Mutations in a minibinder against Smc

The target is a segment of the chromosome partition protein Smc from Omnitrophica bacterium RBG_13_46_9. The site lies on two helical stretches and the short loop between them, and it mixes charged side chains with nonpolar ones.

Target sequence: MDIRLKYSFLIITLIAFLAGCGRVSENTVNEIIKADPSFEKYLGTKRRINDKILSLKDDFNKEKDSIKQRIYALKEDLKTKKSNLNTQASLLRQEMTPQINALRTQLEEKMSEYKLKTAGLKDSLSKLKNIQKLLSKKSDLSLSGDEVSLWNKRVSNLEKDINSFREELDKLQARIRLIKTEIKILNQ

Starting binder, 67 residues: PSEADRRRIREARQMLRDTLHNMRFLKDLLDDPNSGLSPDDKRMIAAMYARLGRRAERLIAEIRRLA

Modelled complex:
């Protein structure tokens, strides 16, 4: 144990001991004044100093409480301003609702077109399959050269329709992906 | 009945079976609501069906004549 720590411990112990016995009766004070009359003047000065210190402590506590109330009021004001910010941001984000709904309507429209074109493609493929099967039987069915030519022209037209449907479906799929991405970005 | 007649009867019967089979194919196309065929397509197929029907009638008559 360090000598400085030993003195610090001794001093703290001594102060605590004196504080425990520090209540001096008025009778003891009167005996001291009787033995040393000049002590009464020193005691008067001590009491005046203690009263001044108590007054300073009281002033400080009043100022401290005032500062605490101001801090509380500022914190409540900040909470209110944050709440107002959140409300105003929400209302501003809602201004995008008509534009987002317009995109959703376009999306539904393009998805419906995709469904219809897919059905058209399936119908054209089924028709092509049936006509090709008929043409594979052209000898058995005794088809004339004119009939074969008409069915071959029908096959050619169906193949063009199928290619057109596939091209349109590719474009619709790309458009649908684009609109979905636009809605996602606007909803961020 | 000659051997030639019996051979021709066998040939006509085979042609009749083929004709009836193809008539069934065409009738199935005409009756299929999911075929995807236009009214014009169906008119052409109906004409084929009628021609095959006449061929079948001729084959039946030939078989009767030779039997």

Every structure and every verdict on binding here is computed, not measured. Each variant is built on the template, the best design so far, and compared with it. Mutations are always in the binder, which meets the target through two helices and their connecting loop.

The first variant is Arg51→Leu, in the second helix. Predicted affinity for the target is much worse. Arg51 forms a salt bridge with the target's Glu147, and with leucine there the binder can no longer be placed reliably. Losing the charge pair is the likely cause, and the starting design remains the template.

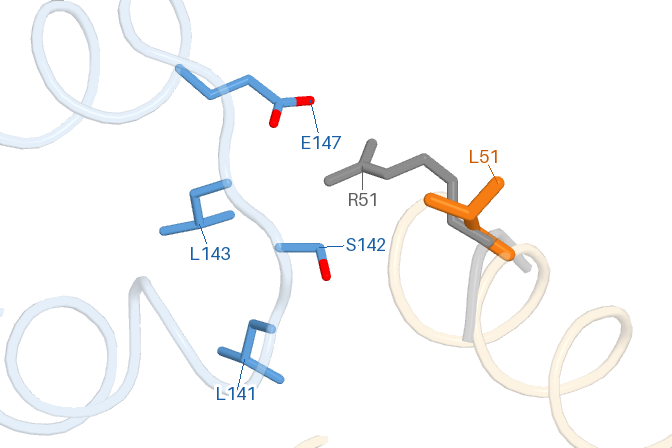
Arg51→Leu near the target's Glu147 and Leu143, with the old side chain in gray, the new one in orange and target residues in blue. Here and below, any dashes link polar atoms that lie close in one sampled model; some don't hold up in repeat predictions, and the text doesn't count them.

If Asp41→Glu is made, binding is predicted to improve. Asp41, early in the second helix, rests against the target's Trp151 and pairs with Arg154. Glutamate keeps those partners and also forms a salt bridge with Lys127, plausibly because it carries the same charge one carbon farther out. The binder's Asn34 gains a backbone hydrogen bond to the target's Ser126. This variant becomes the template.

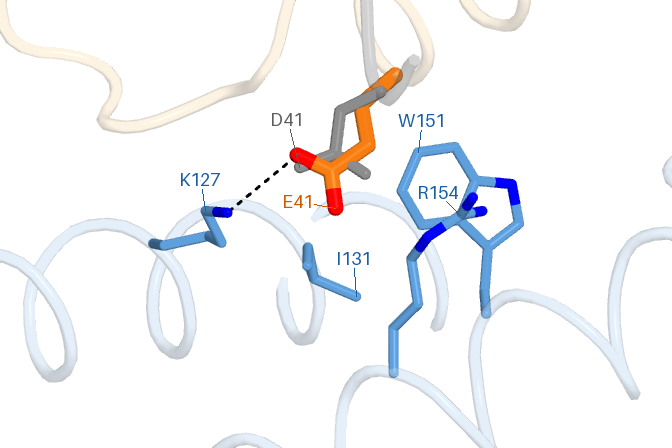
Asp41→Glu with the target's Lys127, Trp151 and Arg154.

With Asn22→Ala + Leu52→Phe in place, the modelled binder engages the target better than the template does. In the first helix, Asn22 lies against the target's Leu141, whereas alanine only grazes it and Leu134. In the second, Leu52 hardly reaches the target, whereas phenylalanine settles against Leu141 and Leu143. The binder also shifts: its Asp18 pairs with the target's Lys137, and its Phe25 leaves Lys133, Leu134 and Lys137 for Asn130. Better coverage of the leucines may help, but neither mutation can be credited separately. Both are carried forward.

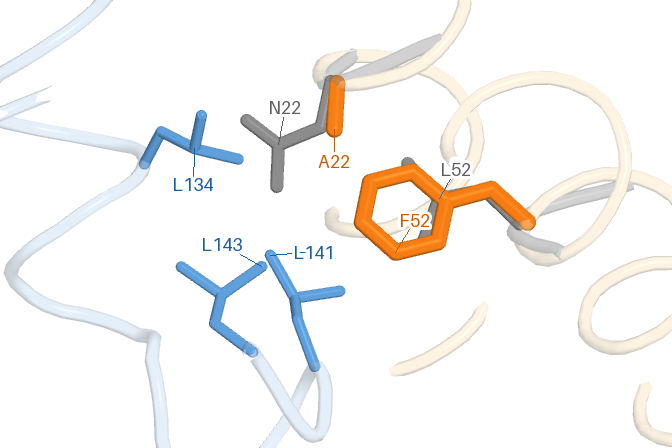
Asn22→Ala + Leu52→Phe near the target's Leu134, Leu141 and Leu143, with the old binder laid onto the new pose.

With Ala22→Phe, the predicted complex seems more tightly bound. The ring fills space that alanine leaves open, meeting the target's Leu134 and Leu141 and the side chains of Lys133 and Lys137, whose hydrocarbon stems can shelter a nonpolar group. The binder's Asp18 adds a salt bridge to Lys133, and its Met48 now contacts Leu134. Burial of this patch probably explains the gain, and Phe22 joins the template.

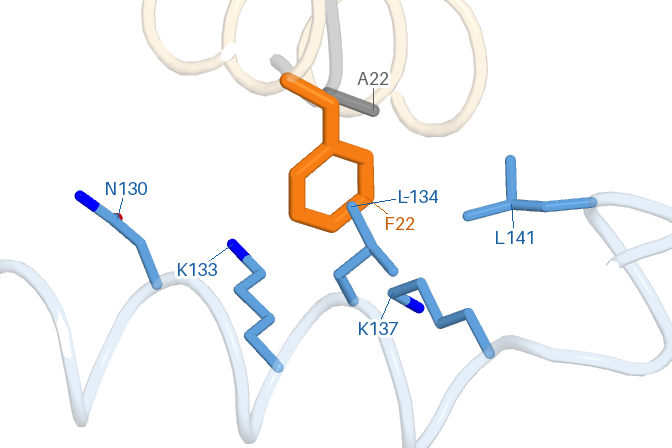
Ala22→Phe among the target's Lys133, Leu134, Lys137 and Leu141.

Next is Gly36→Ala, in the binder's loop. Predicted affinity is about the same. Either residue only brushes the target's Arg154, so the added methyl has little to act on. The binder's Leu37 loses contact with Arg154 while its Phe52 gains Leu134. The template keeps glycine.

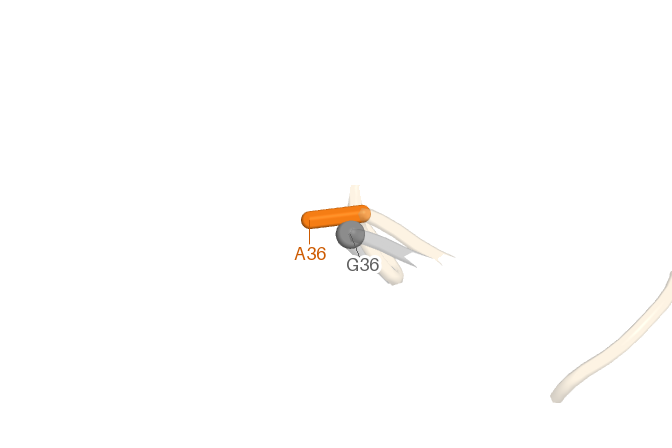
Gly36→Ala, with no target residue close enough to be drawn.

If Phe25→Ser were made, binding would be expected to weaken. Phe25, in the first helix, now sits among the target's Lys127, Asn130, Ile131 and Trp151, and serine retains just a slight touch on Asn130. The binder's loop also loses the salt bridge from Asp32 to Lys127 and the backbone hydrogen bond from Ser35 to Arg154. New contacts, including a salt bridge from Glu41 to the target's Lys153, apparently cannot make up for the missing ring. Phe25 stays.

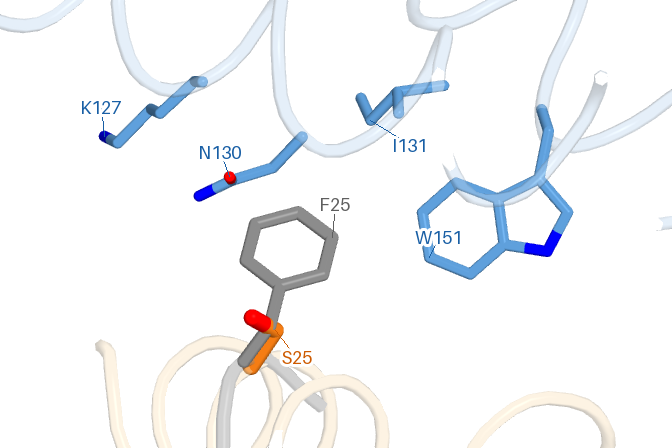
Phe25→Ser with the target's Lys127, Asn130, Ile131 and Trp151.

With Phe25→Tyr + Leu29→Val in place, the target is predicted to be engaged less well than by the template. Tyrosine keeps Asn130, Ile131 and Trp151 but loses Lys127. One helical turn along, Leu29 covers the target's Lys127 and Trp151, while the shorter valine leaves both and merely skims Arg154. This variant alone cannot divide the cost between the mutations, and neither is kept.

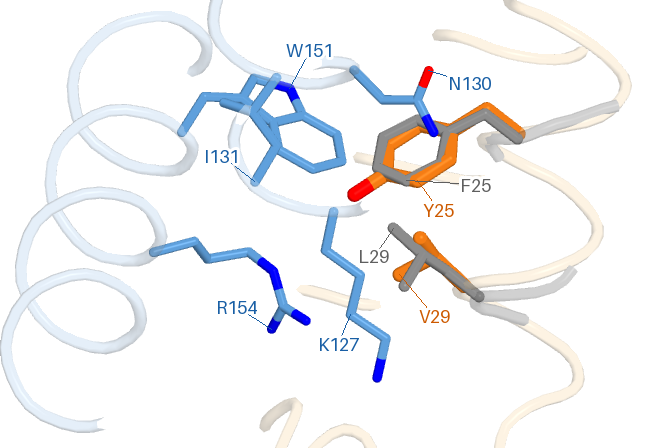
Phe25→Tyr + Leu29→Val near the target's Lys127, Ile131, Trp151 and Arg154.

With Phe22→His + Leu37→Phe, the modelled complex seems far more loosely bound. The binder adopts a different pose. Histidine sits by the target's Asp140 and Leu141, away from Lys133, Leu134 and Lys137, and loop residue 37 moves from Arg154 to Asn130, Ile131 and Trp151. A polar ring may suit the leucine patch poorly, or the bulkier loop residue may draw the binder out of position. The template is unchanged.

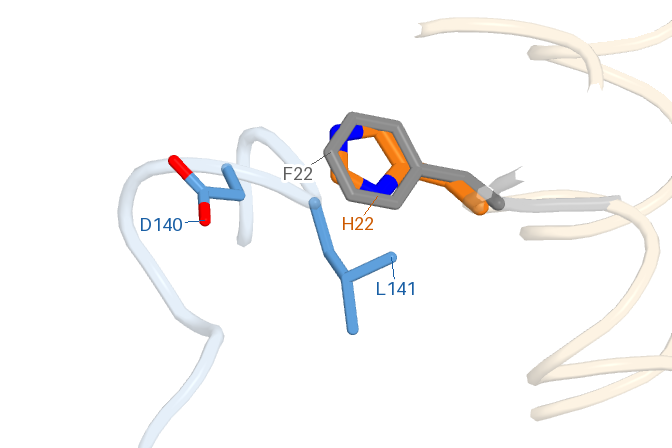
Phe22→His near the target's Asp140 and Leu141, with the old binder laid onto the new pose.

The next variant is Asp18→Ser, in the first helix. Predicted affinity falls sharply. Aspartate forms salt bridges with the target's Lys133 and Lys137, while neutral serine scarcely reaches Lys137. The binder's Phe22 also loses Lys137, and its Phe25 loses Lys127. The negative charge appears to steady this helix against the target, so Asp18 stays.

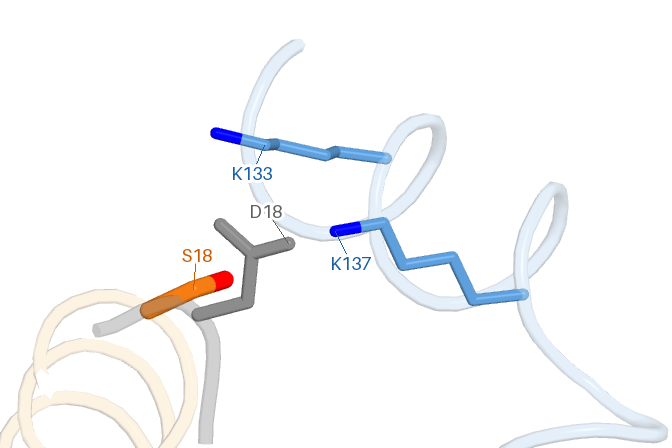
Asp18→Ser beside the target's Lys133 and Lys137.

If Leu37→Phe is made alone, binding is expected to stay much as it is. Phenylalanine keeps leucine's contact with the target's Arg154 and adds Leu150, while the binder's Phe25 loses Trp151. This tolerance suggests that the earlier double mutant suffers from His22, or from the combination. The template keeps Leu37.

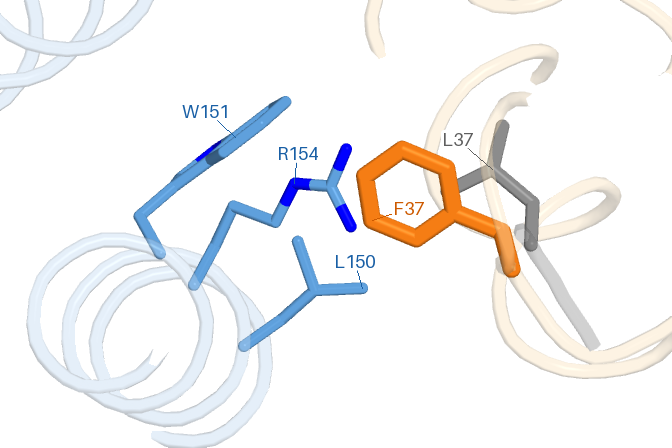
Leu37→Phe with the target's Leu150, Trp151 and Arg154.

With Phe52→Tyr in place, the modelled binder engages the target less well. Tyrosine stays against the target's Leu141 and forms a hydrogen bond to its backbone, but gives up Leu143, and the binder's Met48 loses Leu134. The new bond seemingly does not repay the cost of bringing a hydroxyl among the leucines. Phe52 is retained.

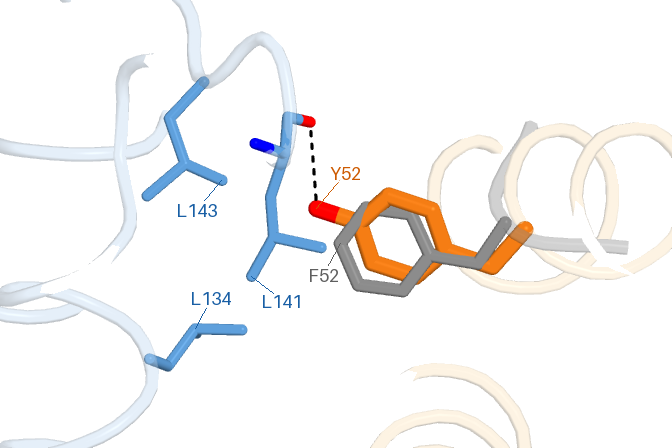
Phe52→Tyr near the target's Leu134, Leu141 and Leu143.

With Asp18→Glu, the predicted complex seems about as tightly bound. Glutamate loses the salt bridge to the target's Lys133 but keeps the one to Lys137 and lies against that side chain. Set beside the serine result, this suggests that charge matters more here than exact length. The template keeps aspartate.

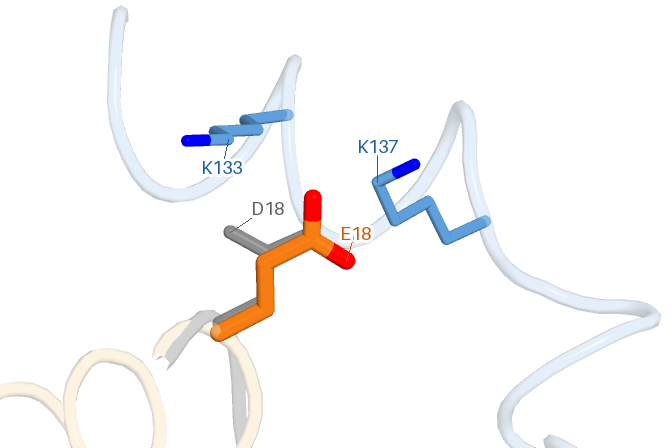
Asp18→Glu beside the target's Lys133 and Lys137.

Next comes Phe22→Leu. Predicted affinity is roughly maintained. Leucine holds on to the target's Leu134 but gives up Lys133, Lys137 and Leu141. Since alanine does worse than phenylalanine here, a sizeable nonpolar group against Leu134 may be what counts, aromatic or not. Phe22 remains in the template.

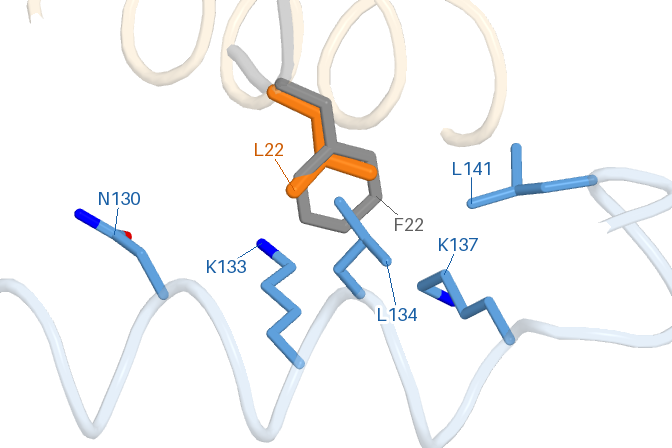
Phe22→Leu among the target's Lys133, Leu134, Lys137 and Leu141.

If Arg51→Ser + Arg55→Ile were made, predicted binding would be severely compromised. In the template, Arg51 pairs with the target's Glu147, while Arg55, a turn along the second helix, forms a hydrogen bond to the backbone of Asp140 and lies against Asp140 and Leu141. Without the arginines, no dependable binding arrangement emerges. Replacing Arg51 alone has that effect in the starting design, so the share due to Arg55 is unknown. Both arginines stay.

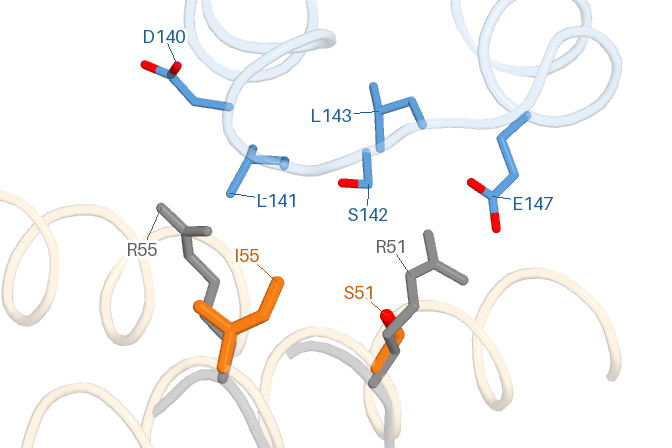
Arg51→Ser + Arg55→Ile near the target's Asp140, Leu141 and Glu147, with the variant laid onto the template's pose.

With Phe25→Tyr alone, the target is predicted to be engaged less well than by the template. The ring again keeps Asn130, Ile131 and Trp151 and loses Lys127, and the binder's Asp32 and Ser35 lose their polar links to Lys127 and Arg154. The hydroxyl presumably fits this spot poorly. Tyrosine could therefore account for the loss seen with Phe25→Tyr + Leu29→Val, which leaves the effect of valine unresolved. The mutation is dropped.

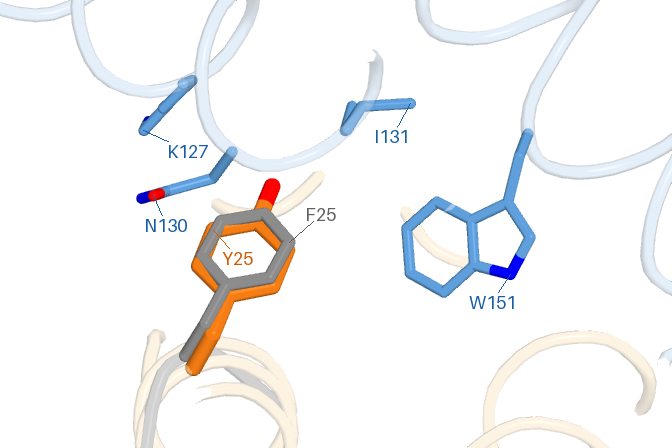
Phe25→Tyr with the target's Lys127, Asn130, Ile131 and Trp151.

The best design overall is the starting binder with Asn22→Phe + Asp41→Glu + Leu52→Phe, position 22 having passed through alanine. It is predicted to bind far better than the start, with a confidently modelled interface.

Final sequence: PSEADRRRIREARQMLRDTLHFMRFLKDLLDDPNSGLSPDEKRMIAAMYARFGRRAERLIAEIRRLA

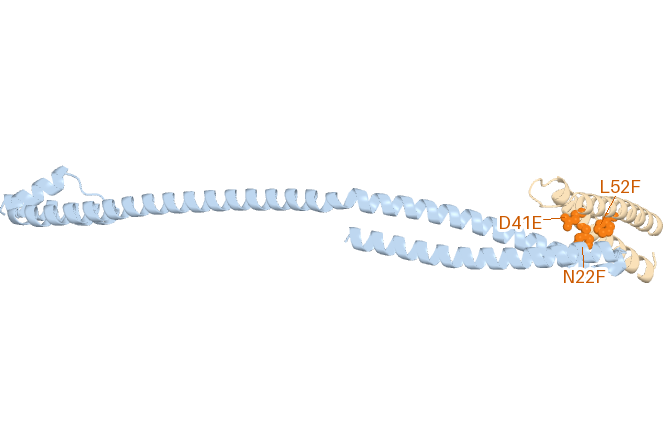
The final complex, with the target in pale blue, the binder in pale orange and the side chains that differ from the start as orange spheres.

For this target, the predictions favor a nonpolar core flanked by complementary charges. The core takes phenylalanine at binder position 25 against the target's Ile131 and Trp151, phenylalanine or leucine at 22 against Leu134, and phenylalanine at 52 against Leu141 and Leu143. The binder's Leu26, Leu29, Ile45 and Met48 also surround Trp151, though none is tested alone.

Around that core, the predictions favor an acidic residue at 18 facing the target's Lys137 and arginine at 51 facing Glu147, with Arg55 a reasonable one to keep beside Asp140. Glutamate is preferred at 41, although in the final pose it lies against Leu150 without its earlier salt bridges, so its present contribution is uncertain. Loop positions 36 and 37 tolerate the substitutions tried but gain nothing from them. The changes to avoid are removing the charge at 18 or 51, shrinking 22 to alanine or 25 to serine, adding a hydroxyl to the ring at 25 or 52 and, less certainly, placing histidine at 22.